A minibinder against a DUF4174 domain protein from Rhodobacterales

The binder covered a mixed surface on its target, a DUF4174 domain-containing protein from Rhodobacterales: an acidic loop, a short strand and a helical face bearing several nonpolar side chains. All structures and binding outcomes described here were computed rather than measured.

Target sequence: MKHVLSLVFTSFIATMSMAQAAVEGADDPIILSDEVVDLDDFLWSKRPVLIFADSPNDPRFIEQMGYITERLSVLEERDVVVITDTDPGQQRDLRRKLRPRGFTLVLVGKDGVIYLRKPVPWQVREITRTIDKLPVRQQELRDRRPGGS

Starting binder: SITKKEAAEILLKEFEEMLKDPEVSKGQKNLLKYAIKYAKKFLKTGKPKYIRYLFDAAYLIFLLGGDEEAVKEFKENFVEKVLN

Initially, the binder's second helix lay against target I30, T69, L72 and E76. Its third helix reached from target D27 across the I31–S33 strand to F61, I62 and M65. Each round modified the working design, meaning the best one so far, and was compared with it.

1. The reading on L60F was a predicted gain in affinity. Binder L60, in helix 3, had rested against target I31 and M65. Phenylalanine kept both and also reached target S33, F61 and T84, while the pose shifted and binder L63 left target F61. The larger ring probably filled this mostly nonpolar site more completely. F60 was carried forward.

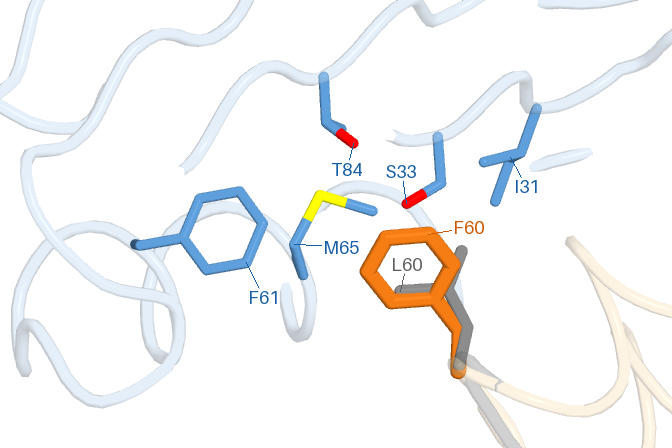
L60F is shown with target I31, S33, F61, M65 and T84, the old side chain in gray, the new in orange and target residues in blue. The close-ups each come from a single predicted structure, whose polar contacts are dashed; a bond that most other predictions lack is treated as absent in the text.

2. The predicted affinity of the L31A/E73S variant came out far behind the working design. Binder L31, in helix 2, had leaned on target T69 and L72, whereas binder E73, in helix 4, had no regular partner. The variant could not be placed reliably on the target. Losing leucine's nonpolar bulk was the likelier cause, although the replacements were not separated.

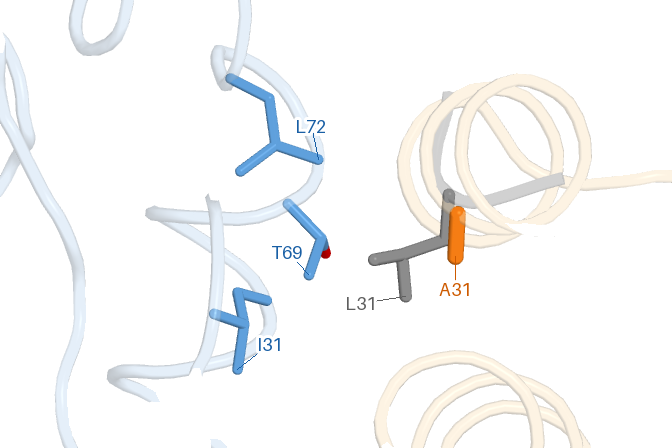
L31A is overlaid on the earlier pose beside target I31, T69 and L72.

3. With G27Q and L31Y in the binder, modelled affinity fell sharply. Binder G27 had grazed target T69 and E70, one helical turn from where binder L31 met target T69 and L72. No dependable bound arrangement emerged. Enlarging both residues may have crowded helix 2 against the target.

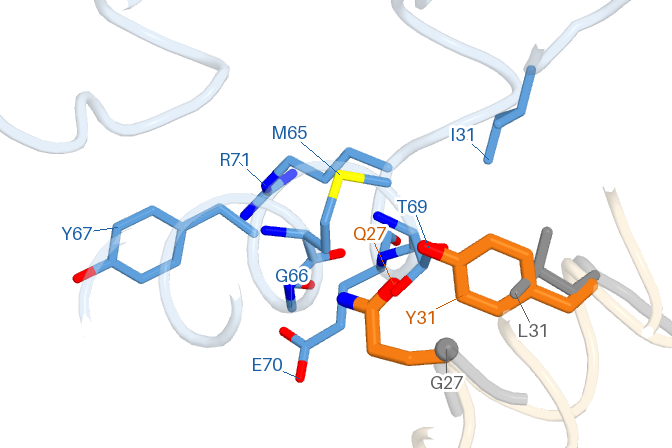
L31Y and G27Q are overlaid on the earlier pose near target M65, G66, T69 and E70.

4. In short, E9N was predicted to leave binding unchanged. Binder E9, in helix 1, had no lasting contact in this model, while asparagine touched target M18. A small polar side chain against methionine apparently added little, and the replacement was not kept.

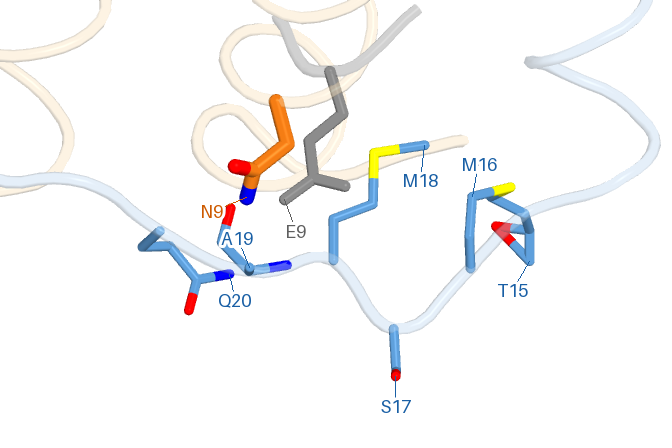
E9N is shown beside target T15 through Q20.

5. For variant K44Q/F74M, computed affinity roughly matched the working design. Binder position 44 stayed off the interface, but M74 in helix 4 met target F9. The pose moved, bringing binder K4, A7 and L11 against target T15, F12 and V8, respectively. These extra contacts with the target's N-terminal segment brought no evident benefit, and neither replacement was retained.

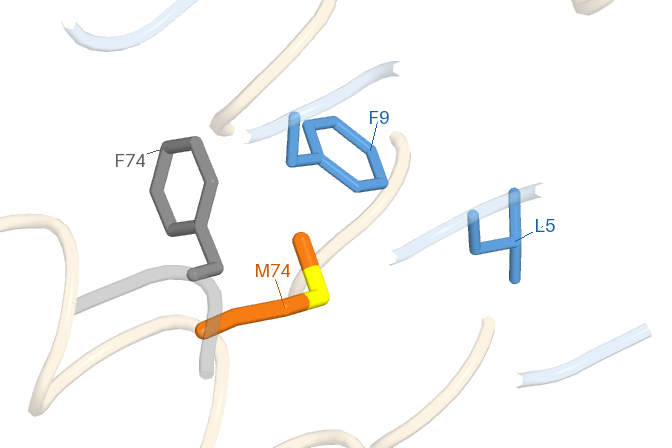
F74M is shown with target L5 and F9.

6. The assessment of K37R with K81P was a predicted gain in affinity. Binder K37, in helix 2, had only brushed target D27 and E76, and arginine held no persistent contact at this stage. Binder position 81, in helix 4, had none before or after. The contacts did not explain the gain, and both replacements entered the working design.

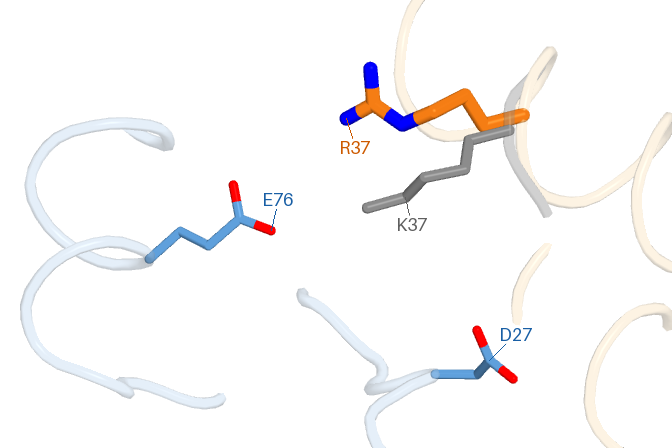
K37R is shown with target D27 and E76.

7. Set against the working design, K26R/D56K came out far behind in modelled affinity. Binder R26 turned a glancing contact with target E70 into a salt bridge. In helix 3, binder K56 paired with target E35, whose negative charge had sat near the aspartate, and kept the hydrogen bond to the target S33 backbone. However, it lost target L32, and in the shifted pose binder L31 left target L72 and binder Y34 no longer packed against target I30 and E76. Two new salt bridges apparently could not offset the disturbed packing.

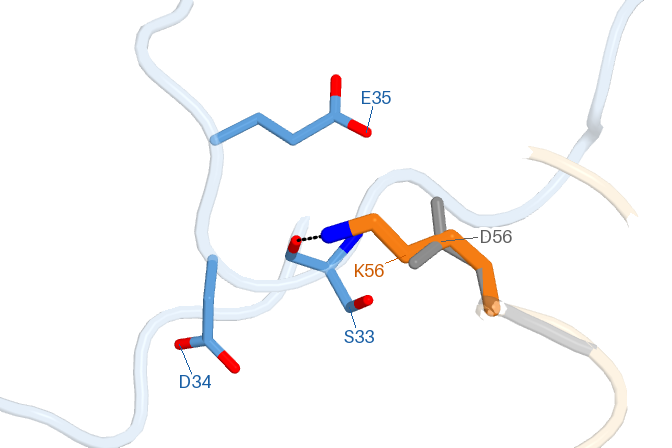
D56K is shown with target S33, D34 and E35.

8. When E68P and N84Q were introduced, predicted affinity held. Binder E68, in helix 4, had skimmed target N57, which proline did not, and the binder's last residue remained unengaged. That marginal contact seemed dispensable, and the working design stayed as it was.

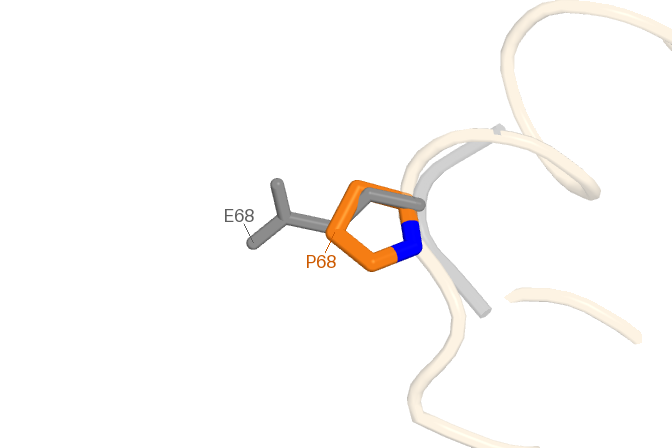
E68P is shown with no target residue near enough to draw.

9. For variant F42M/A57N, computed affinity increased over the working design. Binder position 42, in helix 2, made no sustained contact in either form, while N57 in helix 3 came lightly against target I30 and I31. Binder L64 gained target I62 and M65, and binder Y38 lost its packing against target I30. Better seating of helix 3 may have helped, but neither replacement could be credited alone. Both were kept.

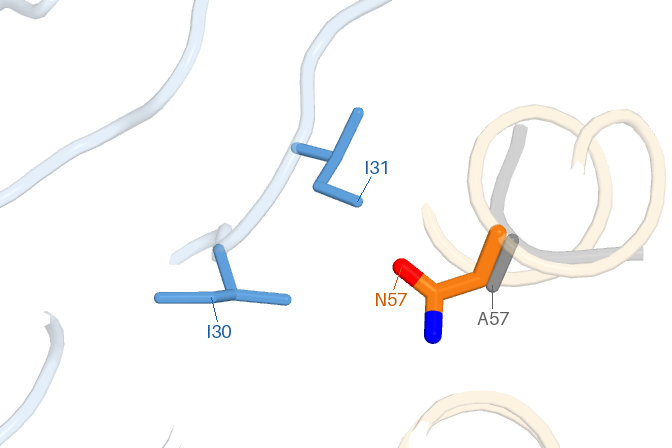
A57N is shown with target I30 and I31.

10. In brief, E14R with M18I gave no real change in expected binding. As the pose adjusted, binder position 14 gave up a faint contact with target V8, and binder I18 settled against that valine. Helix 1 seemed merely to trade one peripheral contact for another, and the pair was set aside.

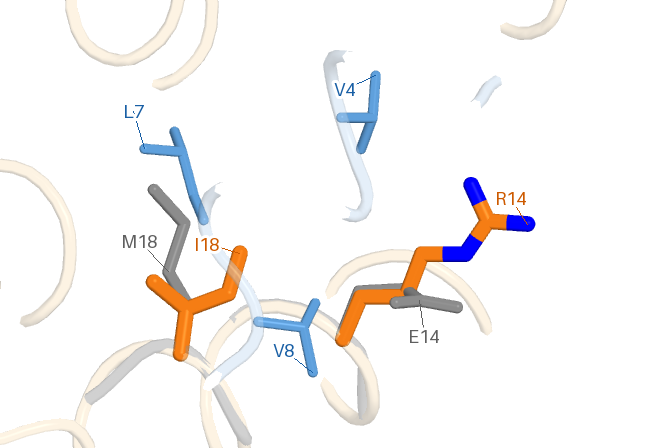
M18I and E14R are shown with target V4, L7 and V8.

11. The reading on D56Y with N77K was a large predicted loss of affinity. Binder Y56 still lay against target L32 and S33 but lacked aspartate's hydrogen bonds to that serine's backbone and side chain. Binder position 77 lost target F9. The pose also changed, separating binder Y34 and Y38 from target I30 and binder Y53 from target L32. The bulky ring probably disrupted the fit along the strand, though N77K may have contributed.

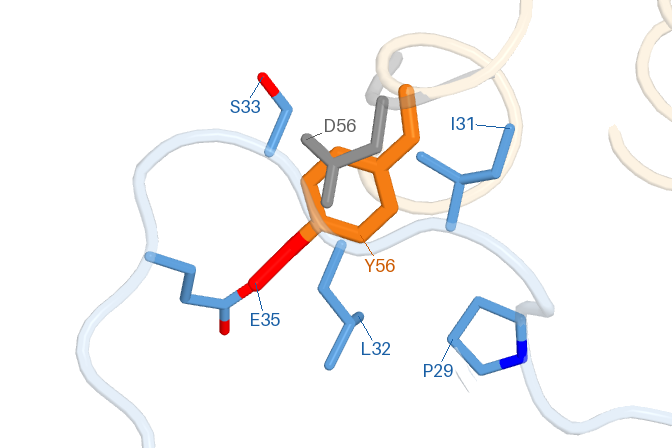
D56Y is shown with target P29, I31, L32, S33 and E35.

12. The modelled affinity of Y34A came out far behind the working design. Binder Y34, in helix 2, had packed against target I30, L72 and E76 and hydrogen-bonded to the glutamate. Alanine preserved none of this, and binder L31 also lost target L72. This single replacement suggested that tyrosine anchored the helix, its ring covering nonpolar surface and its hydroxyl suiting the nearby acid.

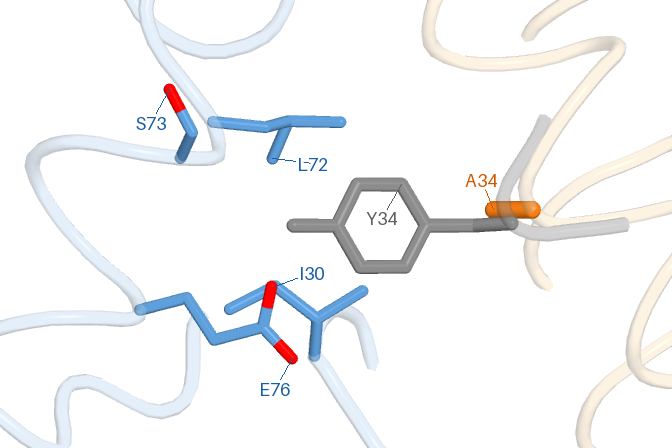
Y34A is shown with target I30, L72, S73 and E76.

13. With D21S and R52K in the binder, predicted affinity held. Binder loop position 21 stayed clear of the target. Binder R52 had scarcely reached target E35, whereas lysine, in a shifted pose, formed a salt bridge with it and a hydrogen bond to the target S33 backbone. The cost of taking these polar groups out of water may have cancelled their benefit. Neither replacement was adopted.

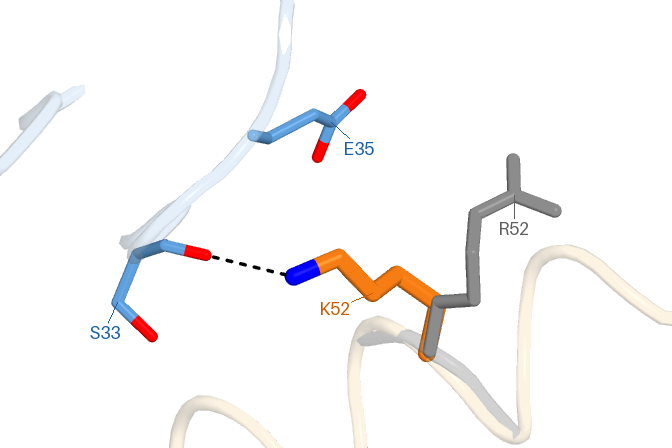
R52K is shown with target S33 and E35.

14. Put briefly, D56N was predicted to weaken binding. Asparagine removed the like-charge pairing with target E35 and hydrogen-bonded to target S33, E35 and the I31 backbone. Yet it lost aspartate's packing and its bond to the target S33 backbone. No replacement at binder position 56 preserved both that bond and contact with target L32, so exact fit probably mattered more than relieving repulsion.

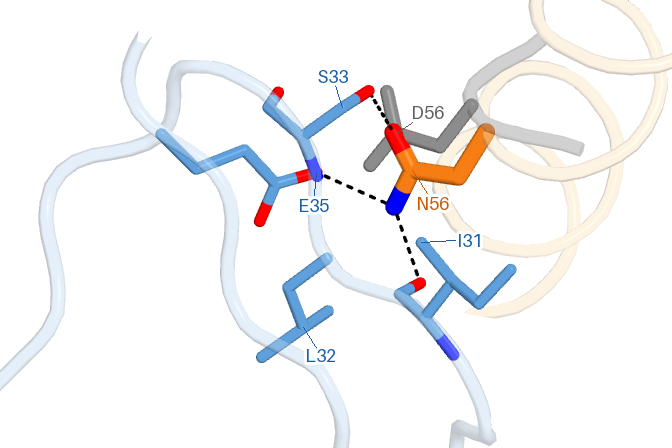
D56N is shown with target I31, L32, S33 and E35.

15. For variant Y59L/A70W, computed affinity decreased greatly. Binder Y59, in helix 3, had lightly touched target S33 and P56; leucine did not, and binder position 70 in helix 4 remained without a partner. Binder L63 and L64 both lost target I62, and L64 also lost target M65. Either replacement might have indirectly unsettled this end of helix 3.

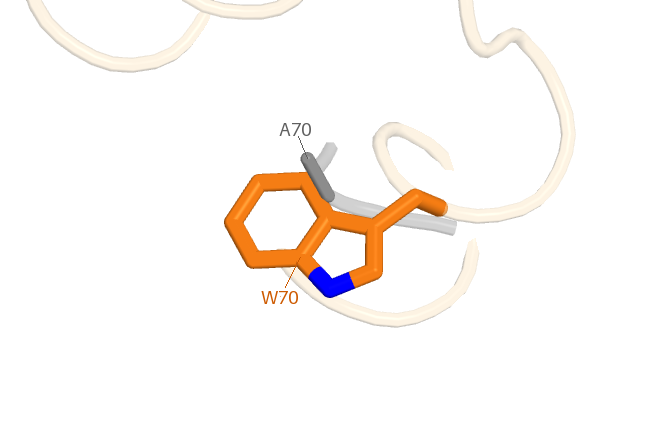
A70W is shown with no target residue within drawing range.

16. The assessment of the double reversion R37K/F60L was a predicted loss of affinity. By now binder R37 lay against target V23 and A26 and formed a salt bridge with target E76, while lysine only grazed target A26 and D27. Binder L60 kept target I31 and M65 but surrendered S33, F61 and T84. The pose shifted, with binder L63 regaining target F61 and binder L31 losing target L72. The result agreed with round 1, although arginine's share remained unresolved.

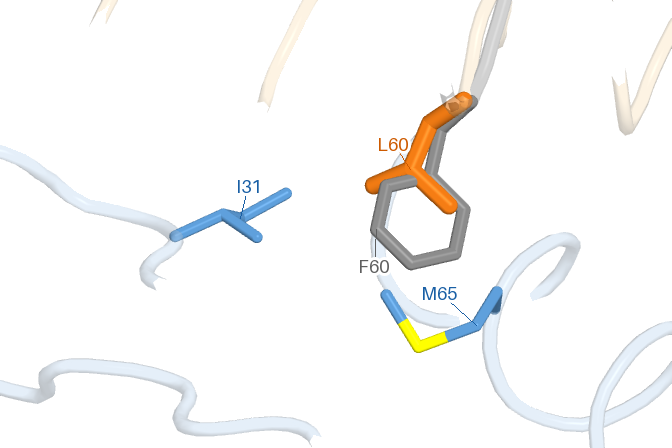
F60L is shown with target I31 and M65.

The best design overall was that of round 9. It carried K37R, F42M, A57N, L60F and K81P, had a confidently modelled interface and was predicted to bind far better than the start.

Final binder: SITKKEAAEILLKEFEEMLKDPEVSKGQKNLLKYAIRYAKKMLKTGKPKYIRYLFDNAYFIFLLGGDEEAVKEFKENFVEPVLN

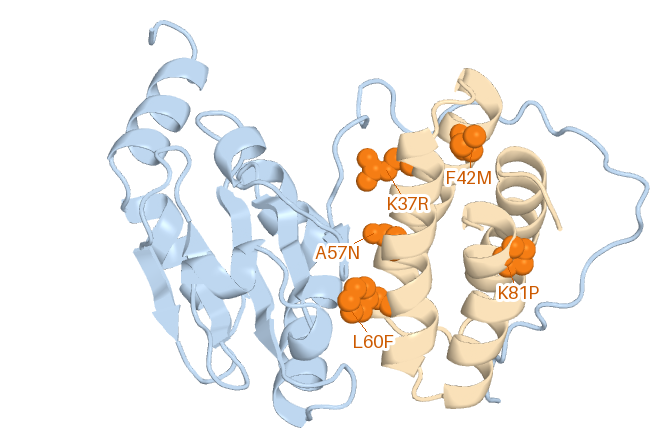
The final complex is shown with the target in pale blue, the binder in pale orange and side chains differing from the start as orange spheres.

The predictions favored an interface carried by binder helices 2 and 3. On helix 3, they preferred phenylalanine at 60 for the site around target I31, F61 and M65, and aspartate at 56 against target L32 and S33, with binder leucines 63 and 64 covering neighboring nonpolar surface. On helix 2, they favored tyrosine at 34 spanning target I30, L72 and E76. Leucine at binder 31 and arginine at 37 were also supported, though only by paired replacements. The predictions argued against trimming binder Y34 or F60, exchanging D56 to complement target E35 and, less certainly, resizing binder L31 or combining Y59L with A70W. Added contacts with target V8, F9 or M18 offered no clear predicted advantage, nor did salt bridges gained at the expense of central packing.